# Fitting a minibinder to a greasy patch edged with lysines

A protein surface that mixes exposed hydrocarbon with charge poses a double problem: a binder must cover the oily side chains without stranding polar groups away from water. This site, on an FAD/FMN-containing dehydrogenase from Campylobacterales, has phenylalanines, methionines and isoleucines alongside several lysines. All structures and outcomes here are computed predictions, not experimental measurements.

Target sequence: MKKYLLAALVLSVTLFADIKVGDAFPKITLQDQFGKAHMLSRQDRLILMAFEKDVSIGLSDYLKNKGNTFLSQYHARFISDISSMPSFITSMFALPKMRKYPFPLLLIRDDSGKIFDRREGKITVYTLKNFKVSSVKFLTVKDLDAIFRRP

Starting binder: MSEEERERRKRLAERMADIARESGWLEYLDKDDLSEDELYDLMEEIALKYLNEETVEEVEAEL

A model of the two together, with the target as the first chain:
């Protein structure tokens, strides 16, 4: 009886190992579309994550019209989870297209992205202060001008 | 390349084309104006000419 209750609690904790307000953001290093490694750091204030291809496309279209320094100006990172993309599609078609973007696009290609919150059709936006999560929002492209209004 | 390996790669190309068509990736990649025959020819070219033996095995495992 007690053994099964403890096992159930352990399973519940591992299934809900998500990132909440007040948590330290995970220390991750991701490659961009050129294979260059980027480590997230204490200077990062906004993490914008896309977990669906239409969300990633919409965010990419928004950002490609902002110029090549826009993300760095706002201490922001764009992370796209492409783990569901077949490798031949990634290598032969997607990466060449992404290399034309004027910004670094950080790519999750394995299953490590499942620790992050998401909502269908939404961009996940973590706001960080000293690498701790101060807010989590689920936004559309229409909402982005409001979050990028202030430097 | 042996005839046996060439036939393996042609079968792989058919599956690659089916995945590309069914998943909606063609529209994302600006390839939605290809006919079915053109799509299969493109995937066959990739499978025969651009995938090495190690990569063929990796792609097969994914499909």
């Amino acid at each position: 009886m007690k053994k099964y209750l403890l096992a159930a609690l352990v399973l519940s904790v591992t299934l809900f190992a998500d990132i909440k307000v007040g948590d330290a953001f995970p220390k991750i290093t991701l490659q961009d579309q050129f294979g260059k490694a980027h480590m997230l750091s204490r200077q990062d204030r906004l993490i914008l994550m896309a977990f669906e291809k239409d969300v990633s496309i919409g965010l990419s279209d928004y950002l490609k019209n902002k110029g090549n320094t826009f993300l760095s100006q706002y201490h922001a990172r764009f992370i796209s989870d492409i783990s569901s993309m077949p490798s031949f599609i990634t290598s032969m078609f997607a990466l060449p297209k992404m290399r034309k973007y004027p910004f670094p696009l950080l790519l999750i290609r394995d299953d490590s992205g499942k620790i992050f919150d998401r909502r269908e059709g939404k961009i996940t936006v973590y706001t960080l202060k000293n690498f701790k999560v101060s807010s989590v929002k689920f936004l559309t492209v229409k909402d982005l001008d409001a979050i990028f209004r202030r430097p | 390349m042996s005839e046996e390996e060439r036939e393996r790669r042609k079968r792989l190309a058919e599956r690659m084309a089916d995945i590309a068509r069914e998943s909606g990736w063609l529209e994302y990649l600006d390839k939605d104006d290809l006919s079915e025959d053109e799509l299969y020819d493109l995937m066959e070219e990739i499978a025969l000419k651009y995938l090495n033996e190690e990569t063929v095995e990796e792609v097969e495992a994914e499909l």

The binder has 63 residues and three helices, with a loop between the first two that lies against the target. Every change is made to the binder, and each variant is compared with the current lead, initially the starting design.

## 1. I19W and Y50E

Q: I19 in helix 1 grazes target P86, and Y50 in helix 2 rests on target M92. Is I19W with Y50E a downgrade?

A: Yes, a large predicted downgrade, with no reliable binding pose. Tryptophan may be too bulky, or glutamate a poor partner for methionine.

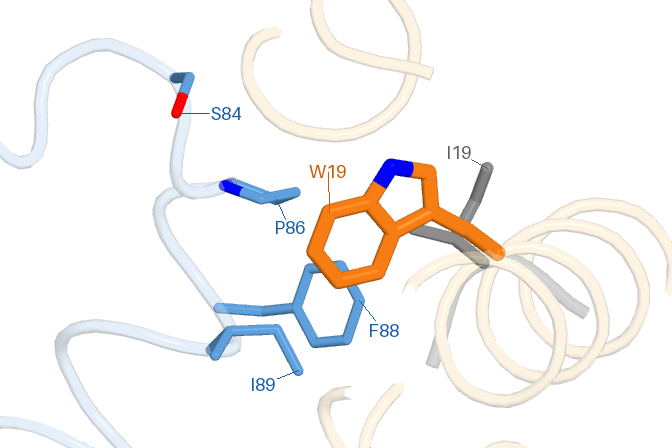
I19W near target S84, P86, F88 and I89, with the old side chain gray, the new one orange and target residues blue. Here and below, any dashes link polar atoms that lie close in one sampled model; only those that persist from model to model count as bonds in the text.

## 2. Y28H and L29F

Q: In the loop, Y28 touches target I57 and makes a backbone hydrogen bond to K97, while L29 meets target I89 and F93. Are Y28H and L29F likely to strengthen binding?

A: No, they are predicted to be about neutral, so the lead stands. H28 keeps those contacts and adds target K53, while F29 lies against target F93, A94 and K97. Both changes may be harmless, or they may cancel.

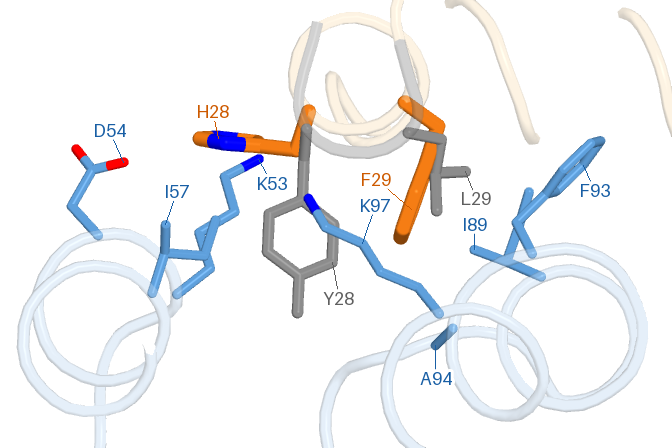
Y28H and L29F with target K53, I57, I89, F93, A94 and K97.

## 3. M16W and L42M

Q: M16 in helix 1 leans on target F88, and L42 in helix 2 on target F93. Do M16W and L42M damage binding?

A: They do; predicted binding suffers badly, and no convincing complex emerges. Both positions stay hydrophobic, which suggests a problem of shape, perhaps rigid tryptophan replacing pliable methionine.

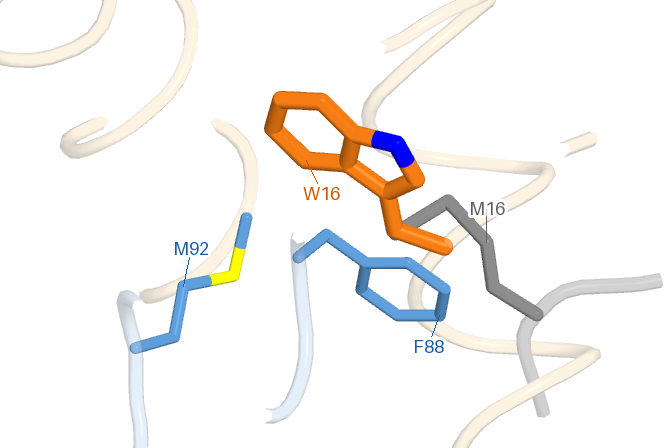
M16W beside target F88 and M92.

## 4. M43F and A47L

Q: In helix 2, M43 spans target F88 and F93, while A47 has no consistent target contact. Do M43F and A47L improve binding?

A: No, a regression is predicted. F43 adds target M92, L47 still makes no lasting contact, and binder V59 loses target F88. The extra bulk may push neighboring helices out of place.

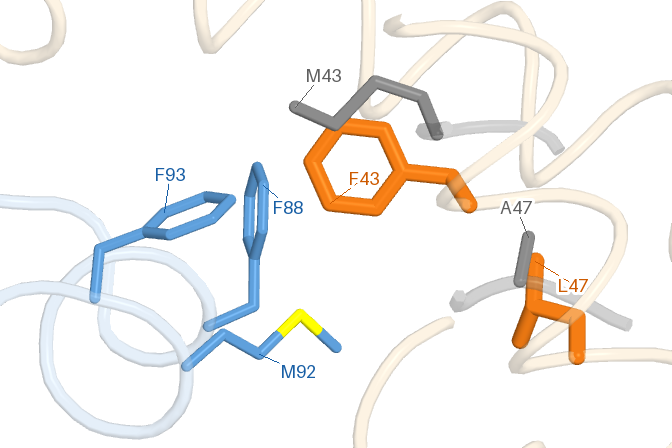
M43F and A47L with target F88, M92 and F93.

## 5. I19A and A20L

Q: In helix 1, I19 brushes target P86 and A20 brushes target I89. Is I19A with A20L a gain or a loss?

A: Seemingly a loss, and the predicted placement is uncertain. Alanine could leave a hollow, or leucine could crowd a tight spot.

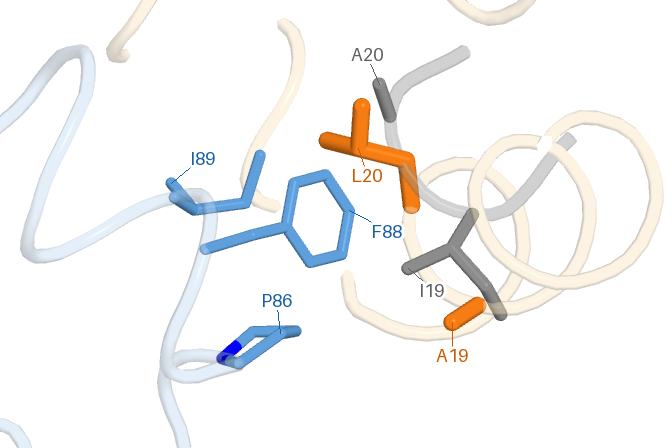
I19A and A20L near target P86, F88 and I89.

## 6. S23D and W25I

Q: S23, at the end of helix 1, makes a backbone hydrogen bond to target K53. Loop residue W25 covers target K53, M85 and I89. Are S23D and W25I worth making?

A: Probably not; binding is predicted to fall, with no dependable pose. Isoleucine probably cannot cover what the broad tryptophan ring does, though the aspartate could also be responsible.

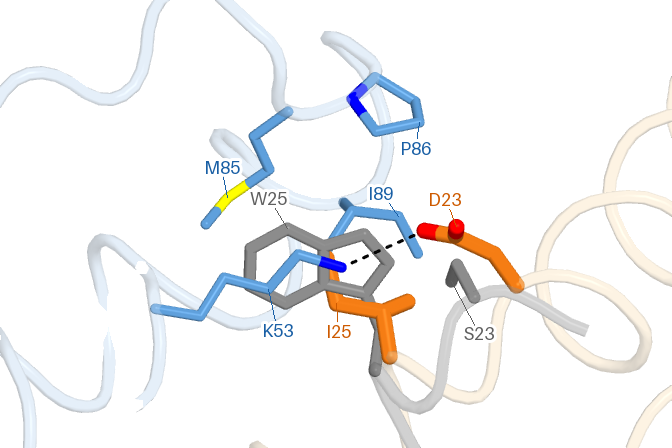
S23D and W25I with target K53, M85, P86 and I89.

## 7. L42K and E62Q

Q: L42 sits against target F93, and E62 in helix 3 hydrogen bonds to the backbone and side chain of target S87. Should L42K with E62Q count as a downgrade?

A: Yes, a downgrade is predicted. K42 only skims target F93, and Q62 keeps a hydrogen bond to target S87 but loses the one to its backbone. Binder M43 also leaves target F88. Lysine likely covers a phenyl ring poorly, and glutamine is a weaker hydrogen bond acceptor than glutamate.

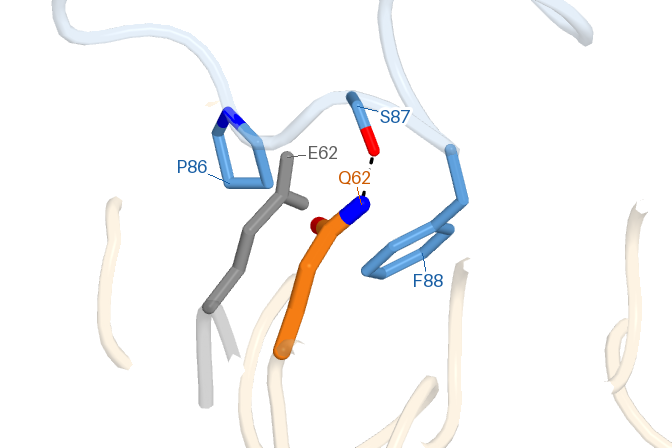
E62Q beside target P86, S87 and F88.

## 8. S23G and E27I

Q: S23 bonds through its backbone to target K53, while loop residue E27 has no stable target partner. Are S23G and E27I likely to strengthen binding?

A: Yes, a large gain is predicted, and this variant becomes the current lead. G23 retains the backbone bond, and I27 settles against target K53 and I57. Binder W25 adds target S84, while binder Y28 gains target A94 and loses its bond to K97.

Lysine has a long hydrocarbon stem, so isoleucine plausibly suits both of its new neighbors. Glycine may help the chain turn out of the helix, but the two contributions cannot be separated.

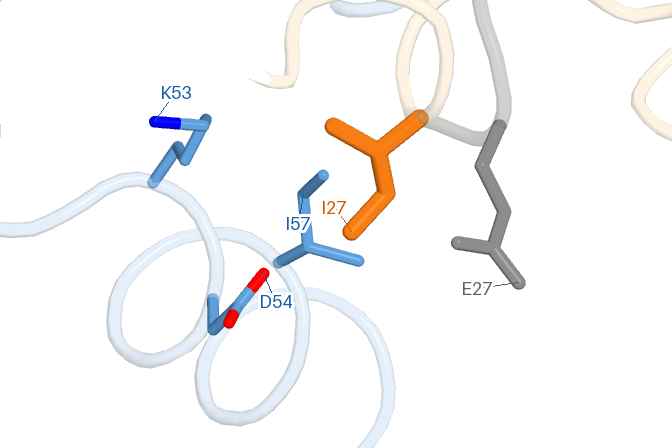
E27I with target K53, D54 and I57.

## 9. Y28R and E62D

Q: Y28 now nestles among target K53, I57, M85 and A94, and E62 touches target P86 while bonding to S87. Do Y28R and E62D harm binding?

A: They do; predicted binding drops sharply, without a credible pose. Arginine brings positive charge near the target's lysines, and aspartate may be too short to reach its serine.

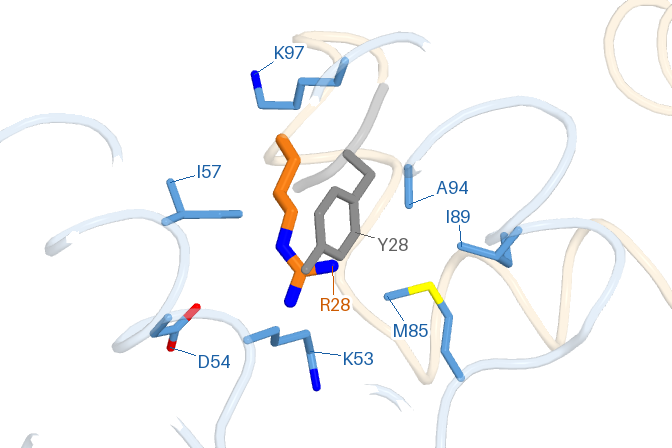
Y28R, laid onto the earlier design's pose, with target K53, I57, M85, A94 and K97.

## 10. M16W and E62H

Q: M16 contacts target F88, and E62 holds target P86 and S87. Does M16W with E62H represent an improvement?

A: No, a large predicted regression. W16 still meets target F88, but H62 has no persistent contact, and binder L42, M43 and I46 lose target F93, F88 and M92, respectively. Histidine apparently cannot replace the carboxylate. Since both variants carrying M16W fare badly, its bulk is suspect too.

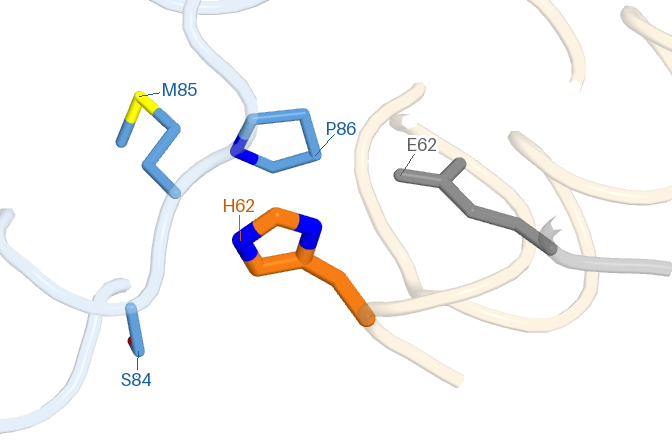
E62H near target S84, M85 and P86, with the old binder laid onto the new pose.

## 11. A20G and Y28I

Q: A20 lightly touches target I89, and Y28 lies against target K53, I57, M85 and A94. Would you call A20G with Y28I a gain or a loss?

A: Seemingly a heavy loss, with no trustworthy pose predicted. Glycine can loosen a helix, and isoleucine lacks the reach and flat face of tyrosine.

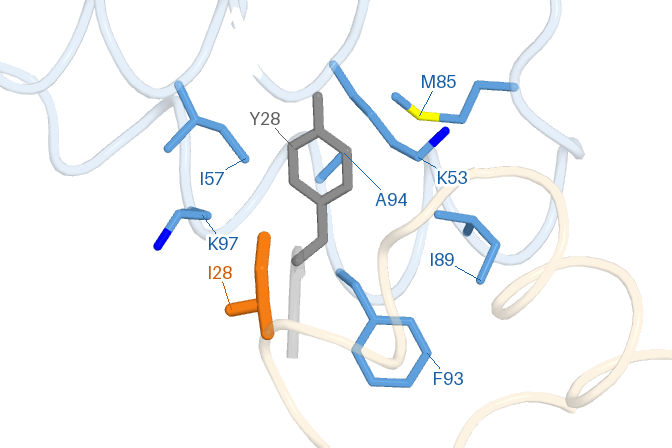
Y28I, laid onto the earlier design's pose, with target K53, I57, M85, F93 and A94.

## 12. I27F and Y28F

Q: I27 and Y28 both touch target K53 and I57, and Y28 also reaches M85 and A94. Is it worth trying I27F with Y28F?

A: Probably not; weaker binding is expected. F27 meets target I57 and K97, while F28 shifts to target M85, F93, A94, K97 and M98. Neither stays on target K53, although binder G24 gains a backbone bond to it. The larger residue at 27 or the missing hydroxyl at 28 may reseat the loop less favorably.

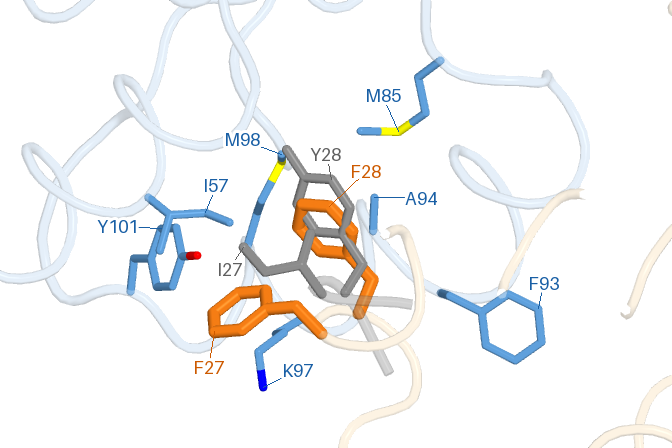
I27F and Y28F with target I57, M85, F93, A94, K97 and M98.

## 13. I19V and A47V

Q: In the current lead, I19 rests on target P86 and F88, while A47 makes no regular target contact. Is I19V with A47V a downgrade?

A: No, a predicted upgrade, and both changes carry forward. V19 keeps the same partners, and V47 still has none on the target. Elsewhere, binder L51 gains target M92 and binder L63 gains target F88. The valines may let the helices settle better, though their own contacts do not explain the gain.

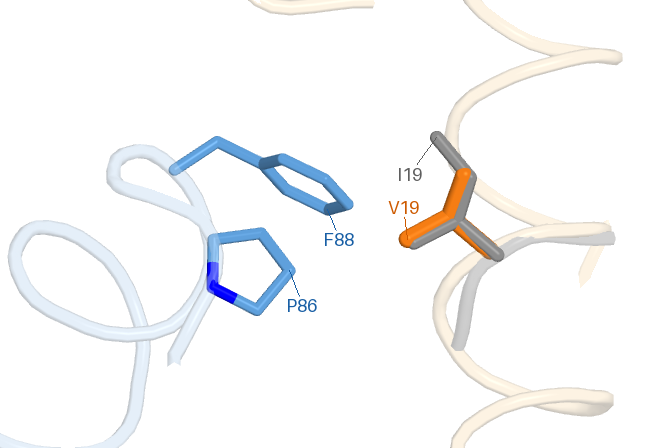
I19V against target P86 and F88.

## 14. D30V and M43L

Q: Loop residue D30 forms a salt bridge with target K97, and M43 touches target F88 and F93. Are D30V and M43L likely to strengthen binding?

A: No, they are predicted to weaken it greatly. V30 merely grazes target K100, and L43 reaches only target F93. Binder V19 loses target P86, and binder I46 loses target F93. Removing the salt bridge probably matters, and branched leucine may fit less well than methionine.

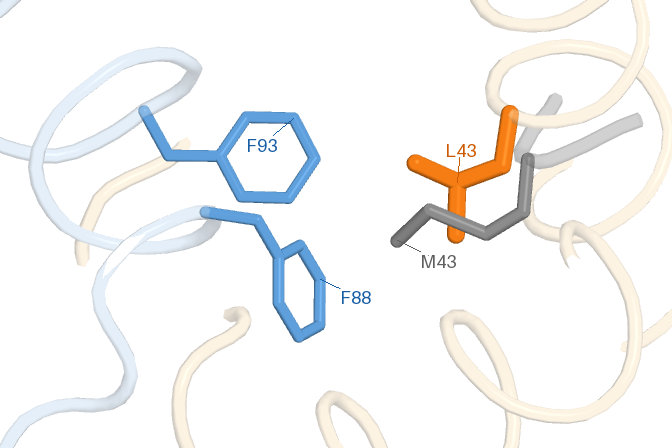
M43L beside target F88 and F93.

## 15. L29T and L51E

Q: L29 lies on target F93, and L51, just past helix 2, on target M92. Do L29T and L51E damage binding?

A: They do, severely, in a prediction that yields no settled pose. Each puts a polar group against a nonpolar side chain, where it would likely shed water for little return.

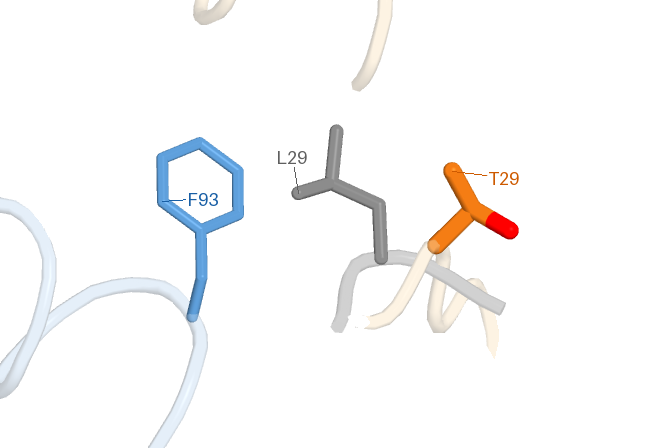
L29T next to target F93.

## 16. L29R and E62P

Q: L29 contacts target F93, while E62 touches target P86 and hydrogen bonds to S87. Are L29R and E62P an improvement?

A: No, a steep regression is predicted, and the binder finds no clear position. Arginine adds charge at a greasy spot, while proline removes the carboxylate and may disrupt the end of helix 3.

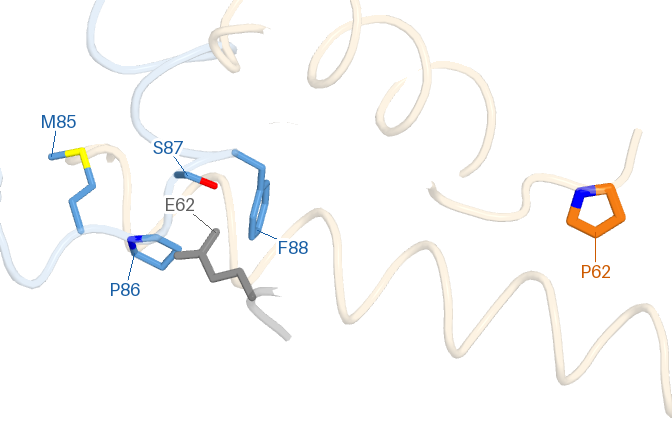
E62P, laid onto the earlier design's pose, with target M85, P86, S87 and F88.

## 17. L29F and K49N

Q: L29 rests against target F93, and K49 in helix 2 has no lasting target contact. Is L29F with K49N a gain or a loss?

A: Seemingly a gain in predicted binding, and both changes are kept. F29 covers target I89 as well as F93, N49 makes no steady contact, and the salt bridge of binder D30 moves from target K97 to K100.

The ring may fill this hydrophobic space better, and removing a positive charge may suit a site bordered by lysines. L29F was also part of the neutral variant 2, so any benefit may depend on its surroundings.

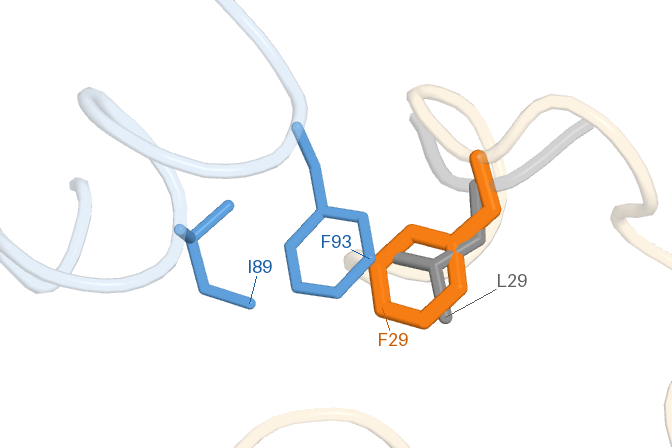
L29F against target I89 and F93.

## What this target wants from a binder

The best design is variant 17, which carries I19V, S23G, E27I, L29F, A47V and K49N. It is predicted to bind far better than the start, with a confidently modelled interface.

Final binder: MSEEERERRKRLAERMADVAREGGWLIYFDKDDLSEDELYDLMEEIVLNYLNEETVEEVEAEL

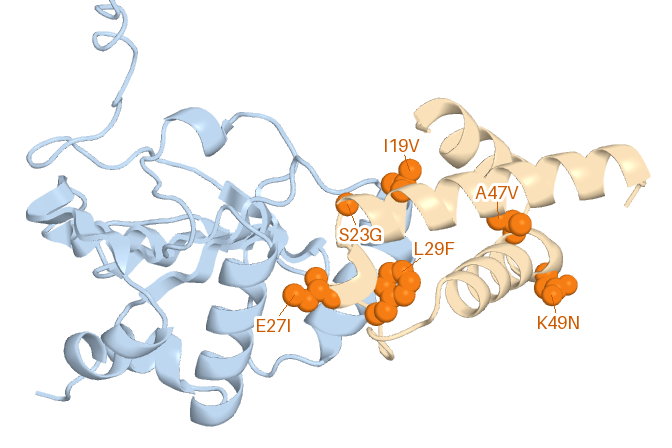
The final complex, with the target pale blue, the binder pale orange and side chains that differ from the start as orange spheres.

The predictions favor a hydrophobic, largely aromatic loop. Binder W25 and Y28 spread over target K53, M85 and their neighbors, I27 covers target K53 and I57, and F29 meets target I89 and F93. Binder G23 holds target K53 through its backbone.

Around that loop, they favor moderately sized nonpolar side chains: binder M16, V19, V59 and L63 on target F88, binder L42, M43 and I46 on target F93, and binder L51 on target M92. At the edges they favor two acids, binder D30 for a target lysine and binder E62 for target S87.

Predicted binding falls in variants with tryptophan at binder position 16 or 19, polar or charged residues at 29, 42, 50 or 51, a nonaromatic residue at 25 or 28, or any tested replacement of D30, M43 or E62. Because the changes come in pairs, these are patterns to avoid rather than verdicts on single residues.